A nanobody against a bacterial sorting domain protein

The starting design is a nanobody that sets its CDR2 and CDR3 loops against several strands and a loop of its target, a bacterial secretion system C-terminal sorting domain-containing protein. All structures and binding outcomes here are computed, and none comes from an experiment.

Target: MPTPNKATIEWTFIVESPDDAATVILNVLNYPNPFNENTTIAFSASRQAKVTIEIFDVSMRLVRTLESAKAVETGEQYKKVWDGNTEGGNTLARGVYFCQIMVTSDLGTEYRLLKLALTRPR

Starting design: QVQLVESGGGLVQAGDSLRLSCAASGRTSSNNLMGWFRQALGKEREFVAVISSDGDLIYYTDSVKGRFTISRDNAKNTVYLQMNSLKPEDTAVYYCARTDKIYLAKLRKEGLYDYWGQGTQVTVSS

A model of the two together, with the target as the first chain:
């Protein structure tokens, strides 16, 4: 397969997990990072849960909600694309953004944070 | 339970530097926010700075940007606040705070933080 943008793109990031006993989502990352157009937020779910995925700028203002209490199933390989745009569809400037993931399950609530680097000119 | 102990406060002159430390003990999560609040005499406690457990997120209140640097040493379970170019208006009791809730919309709100130190006094004379 000569094209790297097909479904054959493989995860190259290995996440060290210091406390997996209570963890519902695993291997949380985004790719590409940095990105110029799109990045894919990805994780696997070890238990049924609901996820809320929100993007914040460096001033800690909410710029996009990607998921709101979205159900994920045991064994699911979750992927969600973010196009670097606000909720209203406006193009965001190059810079650092933060992806906050809140996960609610019968084990309680856990949080994850990803640092996203948008490189496109604006 | 998490216990937080601040140290490094004292009396200094305007323009001096001071480094505060906050040692955490007890059960720790791998994903948390730790930071500093301060309370001047007769005023409400206000947000100063916060750092995420992996160090990727650092955020300061406007009045300390460029003068204060927050950092952490996870091997020692310690968060630091390096305070340079101190001003009399920086005089306050400084509190270390921690939350396991990474909820960025409320990171400046003291209600997000579940664990607090007893505070260390910083006094900056003119």

Residues are numbered sequentially along each chain, not by an antibody scheme. In CDR2, binder D56 rests against target K115, binder L57 against target M60, F98 and L113, and binder Y59 against target S59 and M60. In CDR3, binder K101 and I102 meet target Y111, with I102 also reaching target L113, while binder L104, A105 and L107 between them cover target F56 and M60. Each candidate is made from the best design so far, the incumbent, and compared with it.

Binder L104 lies against target F56 and M60 and makes a backbone hydrogen bond to target Q100. Does L104A weaken or strengthen the grip?

Prediction: It greatly weakens the computed grip, and no reliable bound arrangement emerges. Alanine probably leaves too much of this hydrophobic patch uncovered.

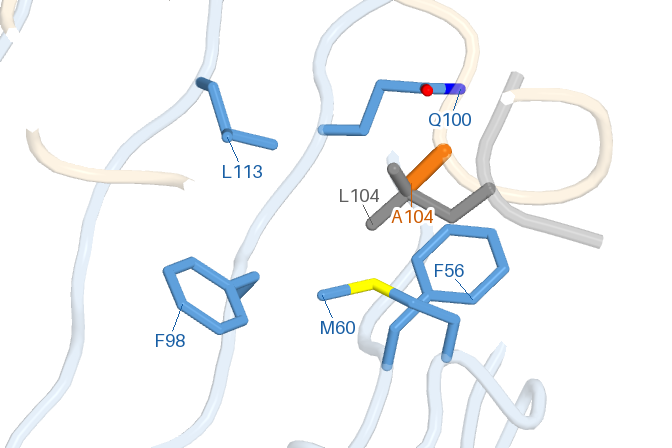
L104A near target F56, M60 and Q100, with the old side chain gray, the new one orange and target residues blue. Here and below, any dashes link polar atoms that lie close in one sampled model; the discussion ignores those that don't recur across predictions.

Binder L107, in CDR3, touches target M60. Should L107V bind worse than the incumbent?

Prediction: No, it is expected to bind better, and it becomes the incumbent. Valine still touches target M60, so the contacts do not explain the gain.

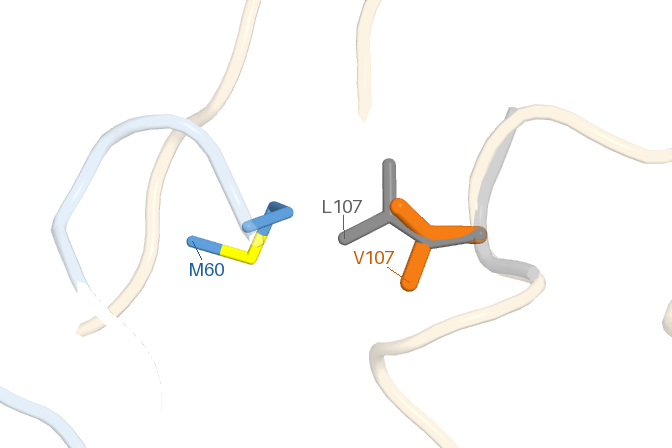
L107V beside target M60.

True or false: L104I, which moves the branch point of the binder side chain lying on target F56 and M60, would outperform the incumbent.

Prediction: False, it would fall far short. Isoleucine keeps both contacts and the backbone bond to target Q100, but binder V107 loses touch with target M60. Branching next to the backbone may disturb how the loop sits.

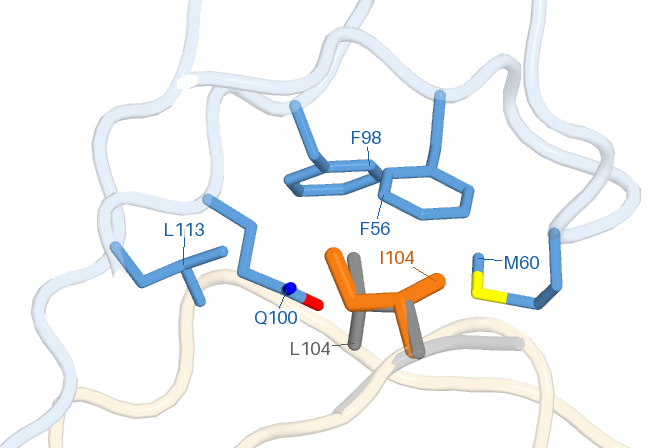
L104I among target F56, M60, F98, Q100 and L113.

Binder L57 nestles against target M60, F98 and L113. Does L57F loosen or tighten the hold?

Prediction: It loosens the modelled hold considerably. Phenylalanine keeps target M60 and F98 but loses L113. Binder L104 trades target M60 for L113, and binder R108 comes to rest on target M60. The larger ring seems to rearrange the packing that the two loops share.

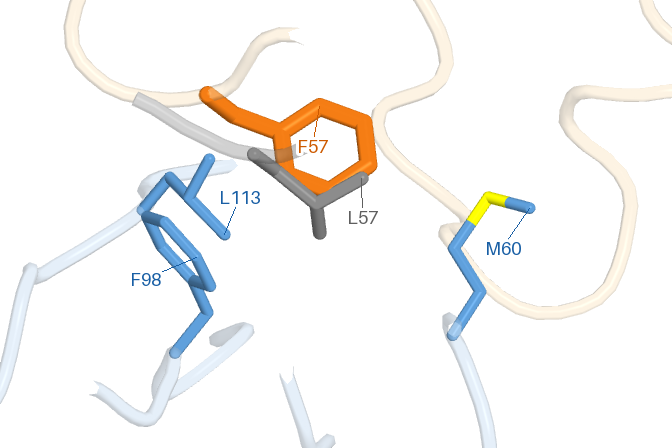
L57F with target M60, F98 and L113.

In the incumbent, binder S30 in CDR1 forms a hydrogen bond with target D20. Should S30N be a poorer binder?

Prediction: No, it is expected to bind about as well, and the incumbent stays. Asparagine makes no lasting contact with the target, which suggests that the hydrogen bond contributes little.

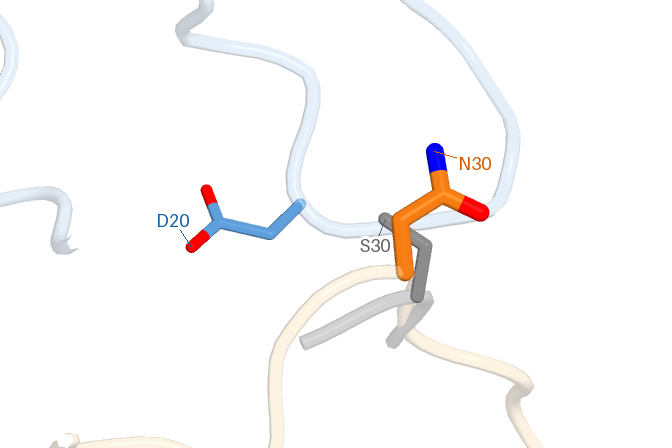
S30N near target D20.

Binder Y103, in CDR3, only grazes target E54 and Q100. True or false: Y103L would beat the incumbent.

Prediction: True, its computed binding is better, and Y103L/L107V becomes the incumbent. The new leucine settles against target Y111, and binder L104 gains target L113, although binder V107 loses target M60. Leucine apparently fits against the target's aromatic ring in a way that tyrosine does not.

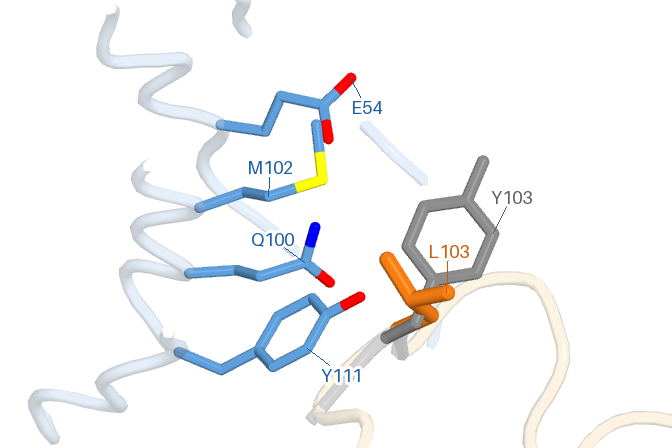
Y103L with target E54, Q100, M102 and Y111.

Binder L103 now leans on target Y111. Does L103A strengthen the grip or weaken it?

Prediction: It weakens the predicted grip. Alanine merely brushes target Q100, and the binder shifts on the target. A methyl group is probably too short to reach target Y111.

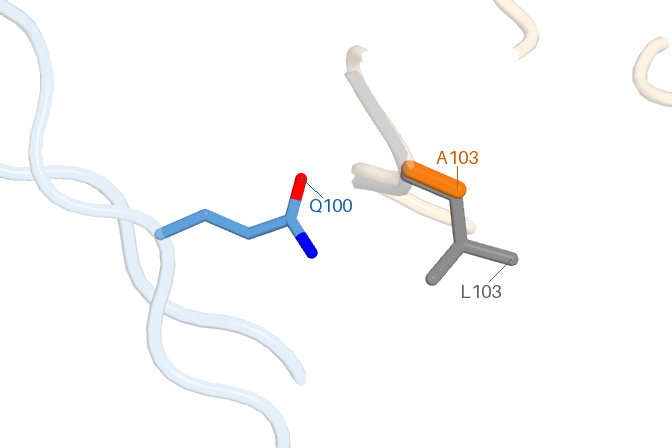
L103A near target Q100, with the old binder laid onto the new pose.

Binder Y59 covers S59 and M60 in the target's loop. Should Y59V bind less well than the incumbent?

Prediction: Yes, it is expected to bind worse. Valine keeps target M60 but loses target S59, whose backbone now takes a hydrogen bond from binder R108. That bond apparently cannot make up for the tyrosine's fit over the loop.

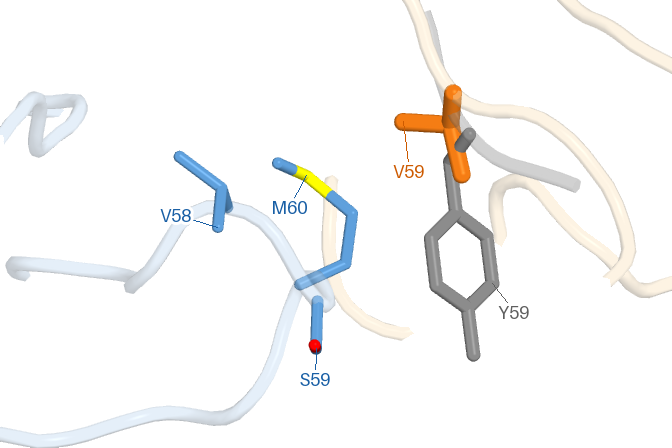
Y59V beside target V58, S59 and M60.

Binder D56 sits against target K115. True or false: D56P would outperform the incumbent.

Prediction: False, it would underperform. Proline still touches target K115, so the contacts alone give no explanation. Losing a negative charge near the lysine, or constraining the CDR2 backbone, could be responsible.

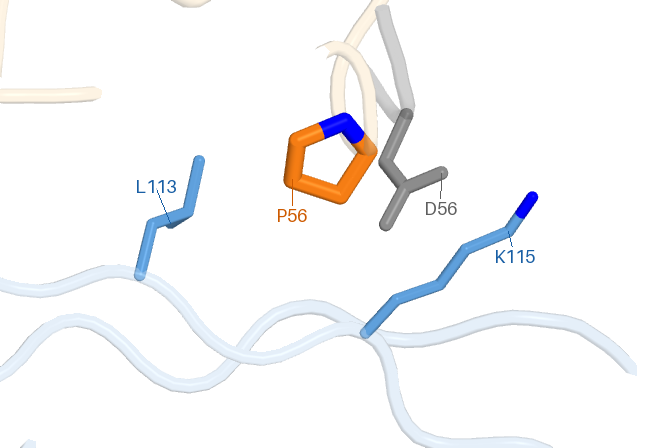
D56P with target L113 and K115.

Binder L104 now contacts target F56, M60 and L113, and retains its backbone bond to target Q100. Does L104R tighten or loosen the hold?

Prediction: It loosens the modelled hold drastically, and the binder can no longer be placed with confidence. A long, charged side chain is probably costly to bury among these nonpolar residues.

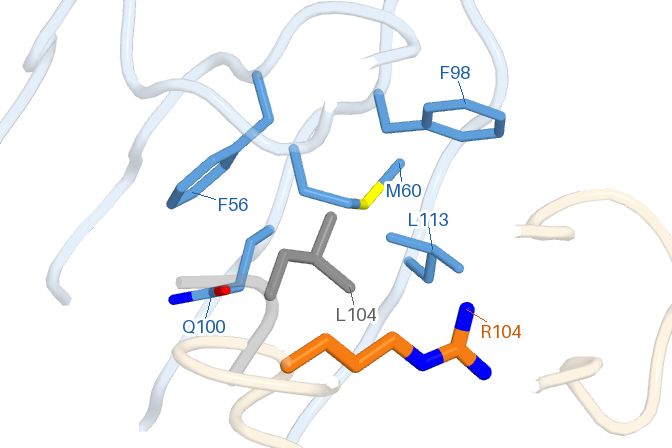
L104R laid onto the earlier design's pose, with target F56, M60, Q100 and L113.

L104F puts an aromatic ring where the binder's leucine meets target F56, M60 and L113. Should this candidate bind worse than the incumbent?

Prediction: Yes, its computed binding is far worse, with no dependable placement on the target. Hydrophobicity alone seems insufficient, and the ring may be too bulky or too flat for the space.

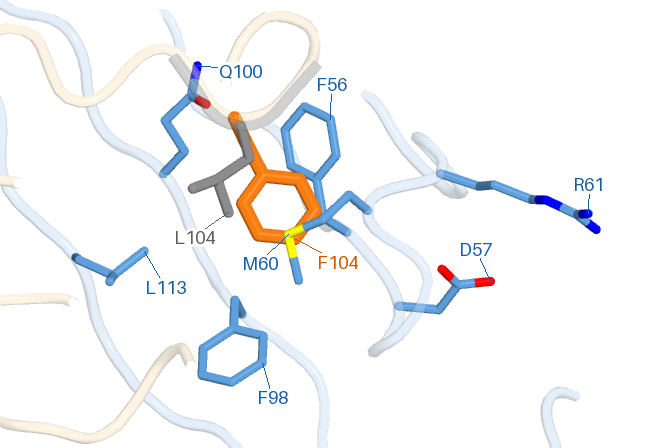
L104F laid onto the earlier design's pose, with target residues including F56, M60, R61 and L113.

True or false: L103W, replacing the binder leucine that rests on target Y111, would do better than the incumbent.

Prediction: False, it would do much worse. Tryptophan loses target Y111 and only skims Q100. The binder shifts, and its L104 lets go of target L113, while binder V107 regains target M60 and binder R108 hydrogen-bonds to the backbone of target S59. The large ring probably cannot occupy the leucine's place.

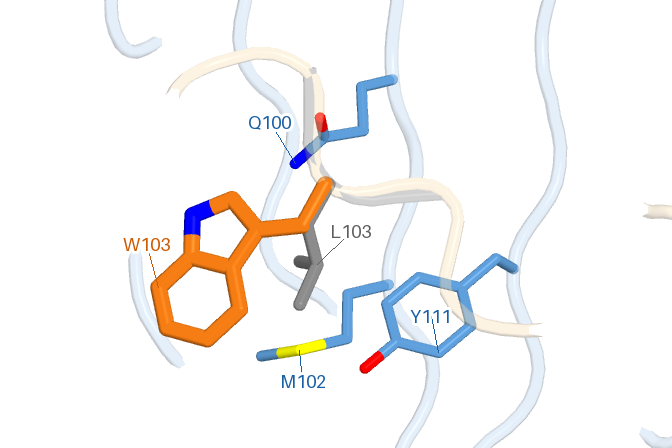
L103W with target Q100, M102 and Y111.

Y59W enlarges the binder ring that lies over target S59 and M60. Does it weaken or strengthen the grip?

Prediction: It weakens the predicted grip. Tryptophan touches the same residues, so the contacts leave the loss unexplained. Taken with the valine result, it hints that tyrosine's size or hydroxyl suits this loop.

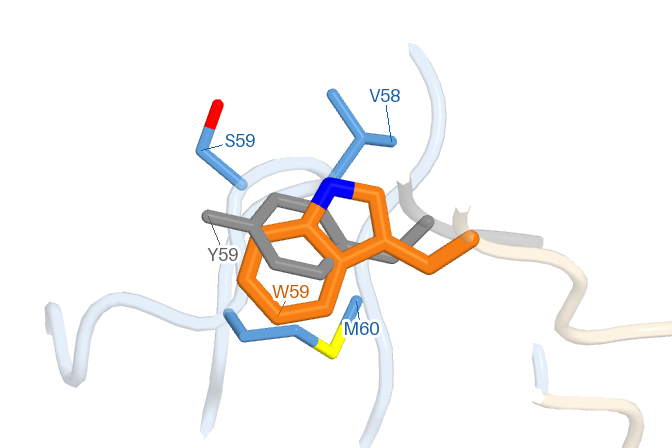
Y59W beside target V58, S59 and M60.

L103G removes the binder side chain that meets target Y111. Should it bind less well than the incumbent?

Prediction: Yes, it is expected to bind far worse. Glycine has only a glancing contact with target Q100, though binder V107 again reaches target M60 and binder R108 bonds to the backbone of target S59. Lost packing, perhaps compounded by a floppier loop, is the likely cause.

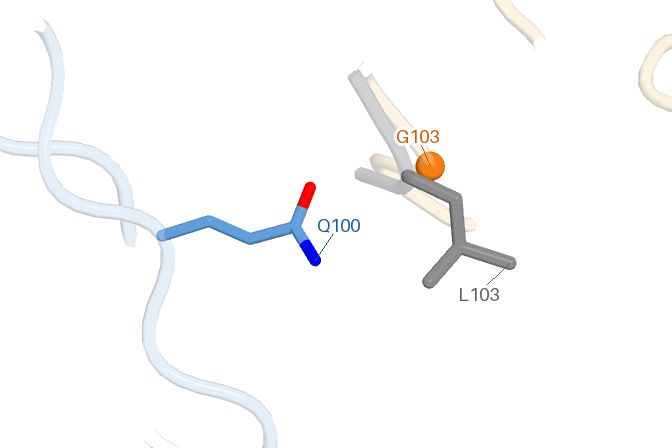
L103G near target Q100, with the old binder laid onto the new pose.

Binder S29, in CDR1, has no consistent contact with the target. True or false: S29D would outperform the incumbent.

Prediction: False, the two would roughly tie, and the incumbent stays. The aspartate lies near the similarly charged target D19, but water may screen the repulsion at this edge of the interface.

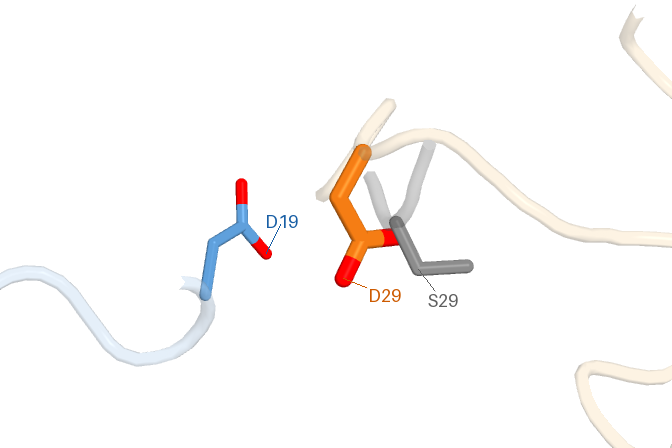
S29D near target D19.

L104Q places an amide where the binder's leucine touches target F56, M60 and L113. Does it strengthen or weaken the hold?

Prediction: It weakens the computed hold severely, leaving no trustworthy bound structure. Glutamine is close to leucine in size, but its polar end is probably a poor match for this patch.

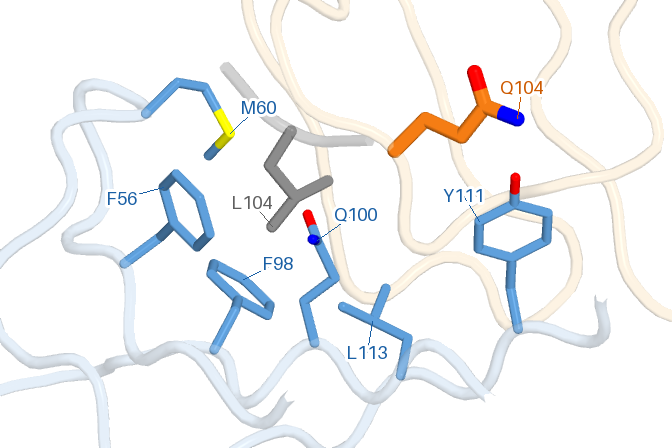
L104Q laid onto the earlier design's pose, with target F56, M60, Q100 and L113.

The best design overall is Y103L/L107V. It is predicted to bind far better than the starting design, and its interface is modelled with confidence.

Final design: QVQLVESGGGLVQAGDSLRLSCAASGRTSSNNLMGWFRQALGKEREFVAVISSDGDLIYYTDSVKGRFTISRDNAKNTVYLQMNSLKPEDTAVYYCARTDKILLAKVRKEGLYDYWGQGTQVTVSS

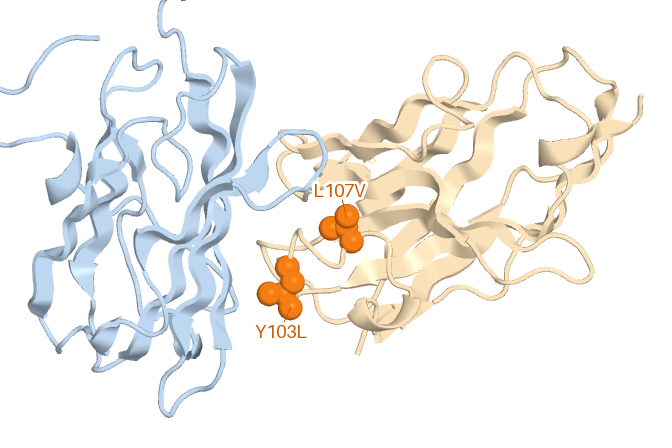
The final complex, with the target pale blue, the binder pale orange and the side chains changed by Y103L/L107V as orange spheres.

What does this target want from a binder? The predictions favor closely fitted nonpolar side chains over target F56, M60, F98, Y111 and L113. Binder position 104 is central and calls for leucine, since smaller, differently branched, aromatic, charged and polar replacements all fare far worse. At binder 103, leucine is the only residue tried that lies against target Y111, and both small residues and large rings do worse. At binder 107, valine is preferred to leucine, though it has no steady contact in the final model. Binder K101, I102 and A105 also line the interface, but their alternatives are untested.

In CDR2, the predictions favor leucine over phenylalanine at 57, tyrosine over valine or tryptophan at 59, and aspartate over proline at 56, beside target K115. The CDR1 mutations at 29 and 30 make little difference. Above all, the predictions argue against adding bulk at binder 57, 103 or 104, trimming 103 or 104, and putting polarity or charge at 104.